Q: What surface does this nanobody cover on its target, a cupin from Chloropicon? Both chains are numbered sequentially.

Target: MPPLEKQTFGQGDVKDFPKAQVVTNIHSNFRISKLTVQPGWKWSECIKPLAGTDSCQVAHCGVVTEGSMCVKMEDGTEQTFNAGDSFYIPPGHDGWVVGDTPMVGYEFATRSENVWNTDKKE

Starting nanobody: QVQLVESGGGLVQAGGSLRLSCAASERLSKYFDNGWFRQAPGKEREFVAAIDWDGRITDYADSVKGRFTISRDNNKNTISLQMNSLKPEDTAVYYCAAAFWPLDTWNEENYTHWGQGTQVTVSS

A model of the two together, with the target as the first chain:
């Protein structure tokens, strides 16, 4: 069982992208990333040249705390997420900030319990 | 195709050391997180270690903590795995891989680019 943990986002791993900043805190059993995404940001314009894929292939889960983000799936499905919404966004999407307010959100990832957890060998 | 190339594998005695190197393209070194995975005969591929794109955050499987060190040199576009205190259980093909965005680095499904692998054999 991991101990009681705290990390402040100002001390996390900072990644700067065009019109966006992602700060990741790593805990014993999960990661949490704070996303601050500016008006005018769109994945297909700002991130696609760096990622090298036709659409975002990352699955996301988390919450929006400020502003709004619209997500469009490859199948044409669209959803707008506003402050107070939780989300799951499967691979294969584009997304963009809605309006003139930055979107702030938090994404979560947990450690896998699959075959990659080698402590079970003991 | 040849965007990630591993080297440095070989045969080593138990208790010995090896240093694996992964030559990455500039894009895969500069904008991607990198990881090492390994696959022993008859087993599923497993996470070994990961390092973020600027080298500030590292993570390790529990079975290798304290023995293995991942590092990167962004001037040479290389990712390295220093493997110390090797055990026969470390025998496997080792793969270098790259993932975009701050993801769950333990999950191999998040890695979009893979090297061809290098064999490490640890004799007793």

A: It covers strands bearing the target's charged D13, K15 and R31 and nonpolar F17, V22 and I26. It also reaches a helical patch at I47, L50 and A51, and loops carrying V58 and R111. All structures and outcomes here come from computation, with no binding measured.

Q: The starting nanobody is the baseline, and its D104, in CDR3, only grazes the target's A109 and T110. Is D104S predicted to improve or spoil binding?

A: It seems to do neither, so the baseline stays. The pose shifts, and serine just brushes A109. The acidic group probably contributes little here.

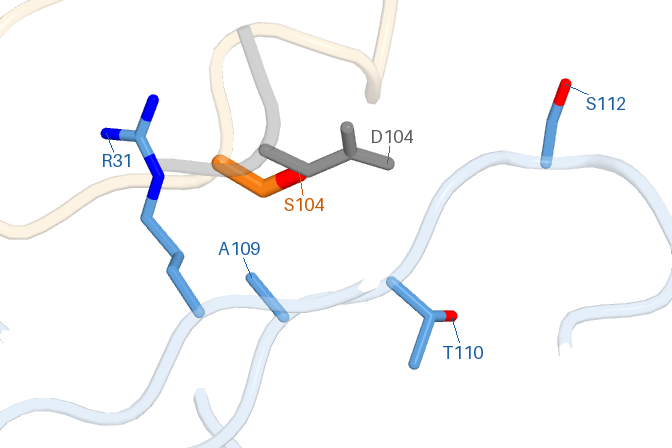
D104S near the target's A109 and T110, with the old side chain gray, the new one orange and target residues blue. In every panel, a dashed line is a polar contact in that particular model; the text goes by what most predictions agree on, which may be fewer bonds.

Q: The binder's W53, in CDR2, rests on the target's K15. Is W53Y+D104V modelled as tighter or looser than the baseline?

A: Neither, so it is not kept. In a shifted pose, tyrosine only skims K15, while the valine's backbone hydrogen-bonds to the target's R31. A small loss and gain may cancel.

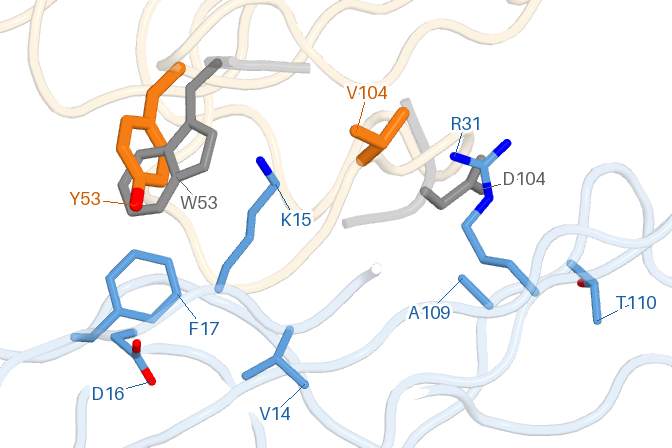
W53Y+D104V with the target's K15, F17, R31 and A109.

Q: The binder's I57, in CDR2, lies against the target's D13 and I26. Does I57M+D104P lose predicted affinity?

A: No, it is roughly preserved, and the baseline stands. Methionine keeps only I26, and proline makes no lasting contact. The pose moves, giving CDR3 new contacts with the target's K15, Q57 and V58 but breaking the salt bridge from the binder's D59 to R111. These changes may offset each other.

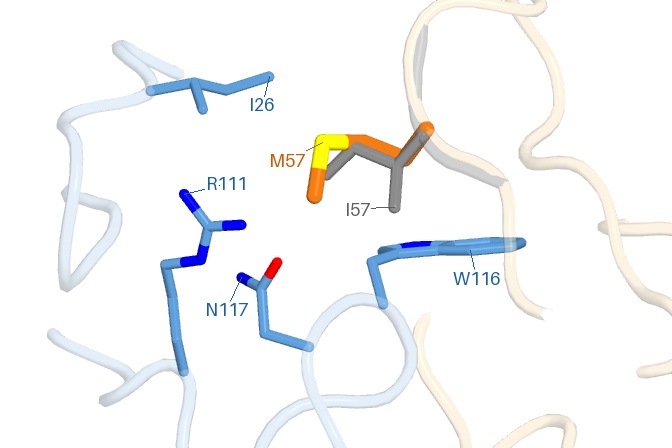
I57M near the target's I26 and R111, with the old binder laid onto the new pose.

Q: That D59, in CDR2, forms salt bridges with the target's R31 and R111. Does D59W give the target a stronger predicted partner?

A: No, a weaker one, and it is dropped. Tryptophan leans on R111, but both bridges vanish. Two positively charged arginines apparently suit a carboxylate better than a bulky neutral ring.

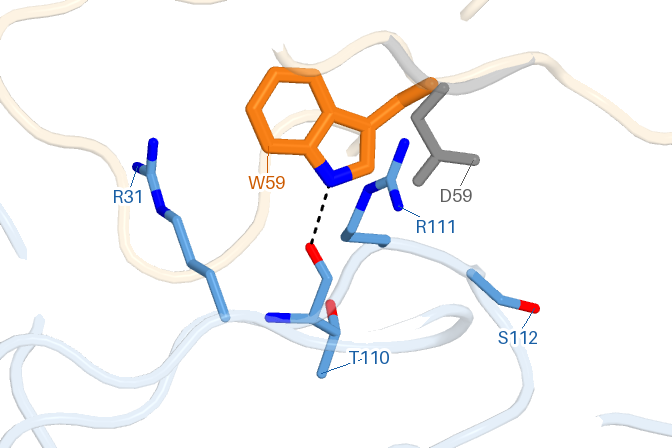
D59W with the target's R31 and R111, with the old binder laid onto the new pose.

Q: Back at the binder's I57, which touches the target's D13 and I26, does I57Y leave the modelled affinity intact?

A: Yes, about intact, and the baseline is unchanged. Tyrosine holds I26 and lets go of D13, while hydrogen bonds appear elsewhere, to the target's K15 and S112. The position seems to accept various large side chains that can cover I26.

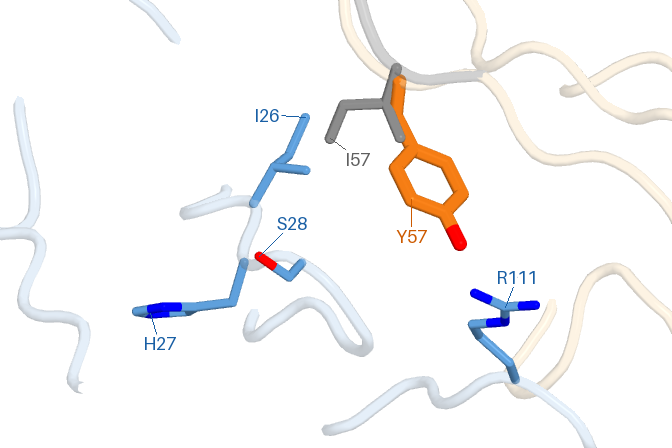
I57Y by the target's I26 and S28, with the old binder laid onto the new pose.

Q: The binder's W101, in CDR3, contacts the target's F17, V22, L35, V58 and H60. Is W101F predicted to be favourable?

A: Yes, strongly, and it becomes the baseline. Phenylalanine keeps F17 and V22, adds K15 and gives up the others. As the pose shifts, the binder's R56 forms a salt bridge with the target's D13, though it also nears the like-charged K15, and D104 settles against A109. The smaller ring may let the whole nanobody seat better.

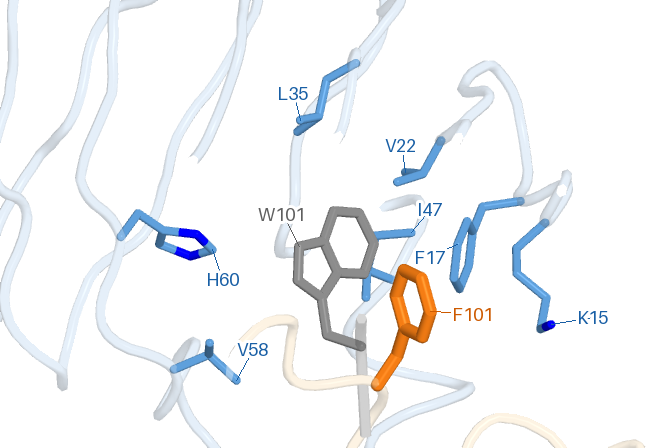
W101F with the target's K15, F17, V22, L35, V58 and H60.

Q: In this baseline, the binder's L103, in CDR3, sits against the target's S33, E107, F108 and A109. Does L103T tend to improve or spoil computed binding?

A: It tends to spoil it, and leucine stays. Threonine hydrogen-bonds to the backbone of the target's A59 but loses leucine's packing. In this setting, the bond seems not to repay the lost nonpolar contact.

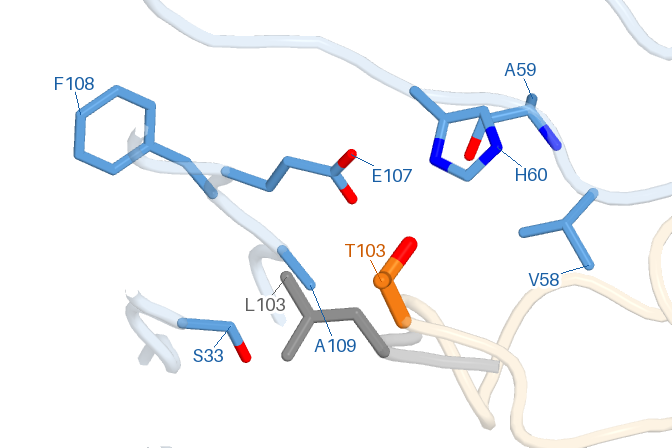
L103T with the target's S33, A59, E107, F108 and A109.

Q: The binder's F32, in CDR1, covers the target's A51. Is F32S expected to be tighter or looser?

A: Much looser, so it is set aside. Serine makes no stable contact, and the binder's W53 comes away from the target's F17. The ring probably both covers the helical patch and supports neighbouring loops.

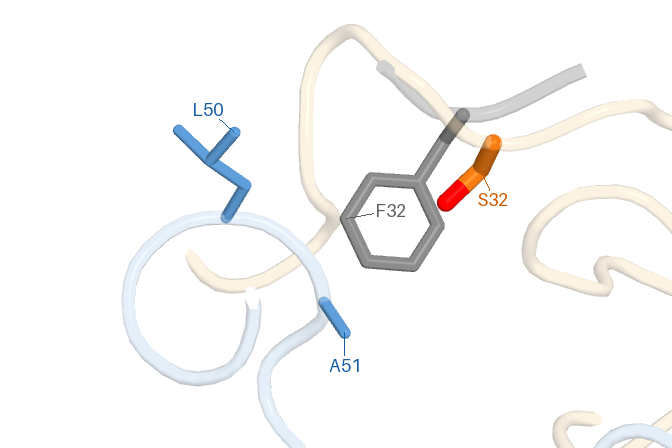
F32S beside the target's L50 and A51.

Q: Next door, the binder's Y31 touches the target's F17 and L50. Does Y31F lose predicted affinity?

A: Yes, a great deal, and tyrosine is retained. Phenylalanine reaches L50 but not F17, and the binder's D59 loses its bridge to the target's R31. Only a hydroxyl is removed, and it has no evident hydrogen bond to the target, so the contacts do not fully explain the size of the loss.

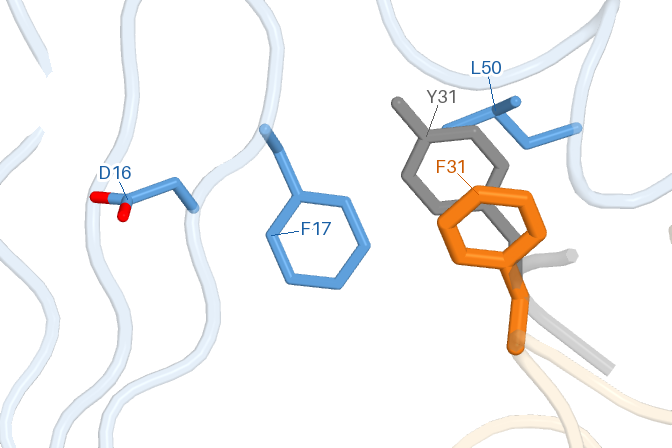
Y31F with the target's D16, F17 and L50.

Q: The binder's F100, in CDR3, spans the target's F17, I47, L50 and A51. Does F100V make a stronger partner in the model?

A: No, a weaker one, and the baseline holds. Valine keeps L50 and A51 but misses F17 and I47, and the binder's F101 slips off K15. Valine is nonpolar too, but probably too short to link strand and helix.

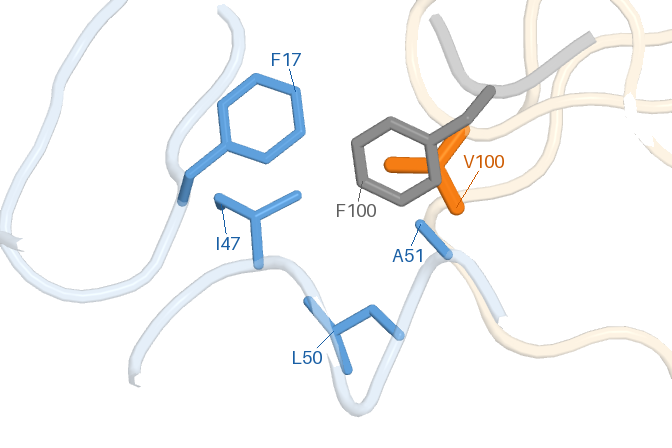
F100V with the target's F17, I47, L50 and A51.

Q: Returning to the binder's Y31, against the target's F17 and L50, does Y31N leave the expected affinity intact?

A: No, it drops sharply, and the substitution is discarded. Asparagine hardly reaches L50, and both it and the binder's W53 lose F17. Since neither a plain ring nor a small polar group substitutes, the site appears to need tyrosine's full length, ring and hydroxyl together.

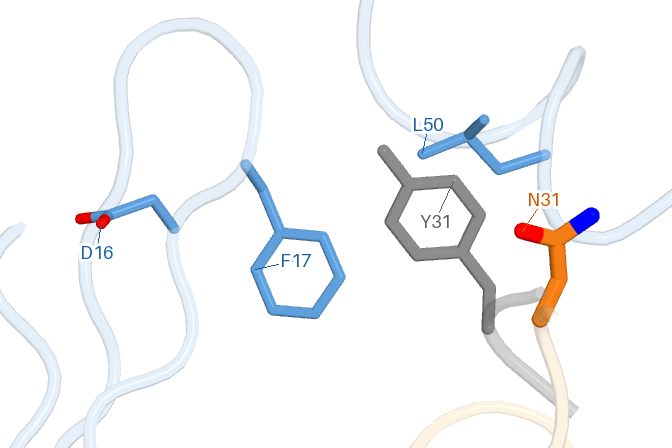
Y31N with the target's D16, F17 and L50.

Q: The binder's F101 lies on the target's K15, F17 and V22. Is F101I a favourable change in the predictions?

A: No, it is very unfavourable, and phenylalanine remains. Isoleucine touches only F17. The binder's Y31 also loses F17, and R56 loses its bridge to the target's D13. With tryptophan and isoleucine both far behind, this spot seems to suit a flat ring of moderate size.

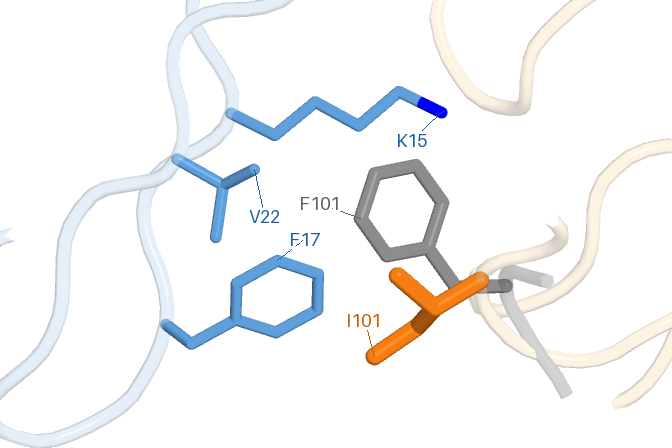
F101I with the target's K15, F17 and V22.

Q: The binder's W53 now touches the target's K15 and F17, and L103 still meets S33 and E107 through A109. Does W53Y+L103T tend to improve or spoil predicted binding?

A: It tends to spoil it, so neither is adopted. Tyrosine keeps only K15, and threonine merely brushes its surroundings. L103T alone also falls behind this baseline and could account for the loss, leaving the effect of W53Y unclear.

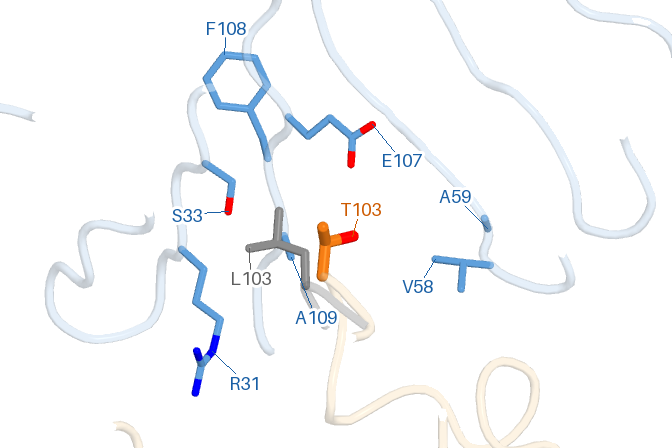
L103T with the target's R31, S33, V58, E107 and A109.

Q: With the binder's W53 on the target's K15 and F17, and D104 on A109, is W53I+D104T computed to be tighter or looser?

A: Far looser, and the baseline stays. Isoleucine loses F17, and threonine only grazes A109 and T110. The pose shifts, drawing the binder's I57 off the target's D13 and L103 off E107. Earlier designs tolerate changes at 104, which points toward the missing ring at 53, but neither substitution is tested alone.

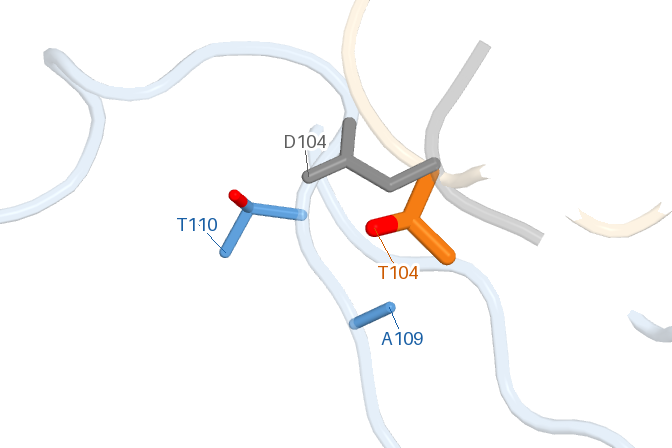
D104T beside the target's A109 and T110.

Q: The binder's P102, in CDR3, makes only glancing contact with the target's V58. Does P102S lose modelled affinity?

A: No, it gains affinity and becomes the baseline, joining W101F. Serine sits properly against V58, although the binder's D104 leaves A109. Proline restricts the backbone, so replacing it may let the loop fit closer.

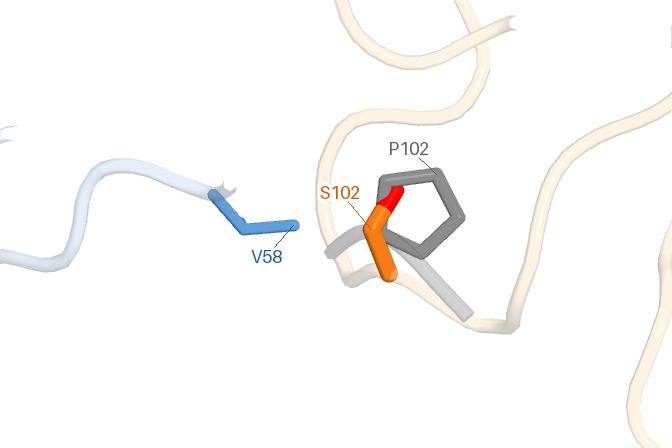
P102S beside the target's V58.

Q: The binder's L103 now contacts the target's R31, S33, E107, F108 and A109, while the binder's T112, also in CDR3, has no consistent contact. Does L103T+T112V give a stronger predicted partner?

A: Yes, a stronger one, and both are kept. Threonine rests on the target's S33 and E107 and hydrogen-bonds to E107, while valine meets Q57. In CDR2, R56 gains a hydrogen bond to the backbone of the target's V14, and I57 reaches T24.

L103T is unfavourable on the earlier baseline, so serine at 102 may help its hydroxyl find the carboxylate, or T112V may outweigh a continuing cost. No design separates these explanations.

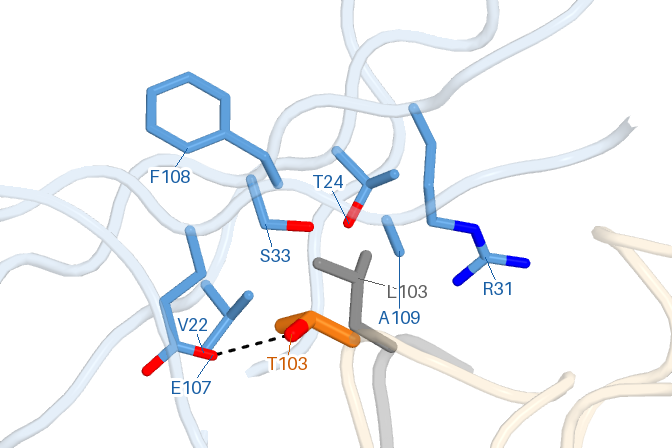
L103T with the target's R31, S33, E107, F108 and A109.

Q: Which design is best overall?

A: The one carrying W101F+P102S+L103T+T112V. It is predicted to bind far better than the starting nanobody, with a confidently modelled interface.

Its sequence: QVQLVESGGGLVQAGGSLRLSCAASERLSKYFDNGWFRQAPGKEREFVAAIDWDGRITDYADSVKGRFTISRDNNKNTISLQMNSLKPEDTAVYYCAAAFFSTDTWNEENYVHWGQGTQVTVSS

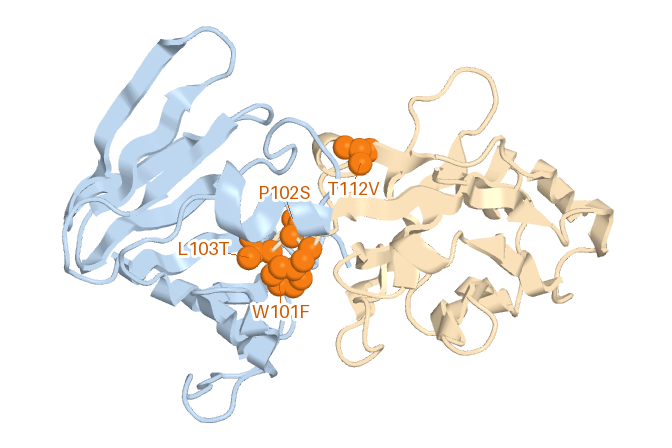
The whole final complex, with the target pale blue, the binder pale orange and side chains that differ from the start as orange spheres.

Q: What does this target want from a binder?

A: The predictions favor an aromatic cluster over the target's K15, F17, V22 and helical patch. That means tyrosine at binder position 31, phenylalanine at 32, 100 and 101, and probably a large ring at 53. Beside it, they favor aspartate at 59, facing the target's R31 and R111.

Further along CDR3, they prefer serine to proline at 102, against the target's V58. Threonine at 103, facing E107, is favored only in the design that also has serine at 102 and valine at 112. Positions 57 and 104 look more forgiving, at least in the starting background.

The changes to avoid are replacing the cluster's rings with small or aliphatic side chains, removing the hydroxyl at 31, using tryptophan at 101, and trading the charge at 59 for bulk.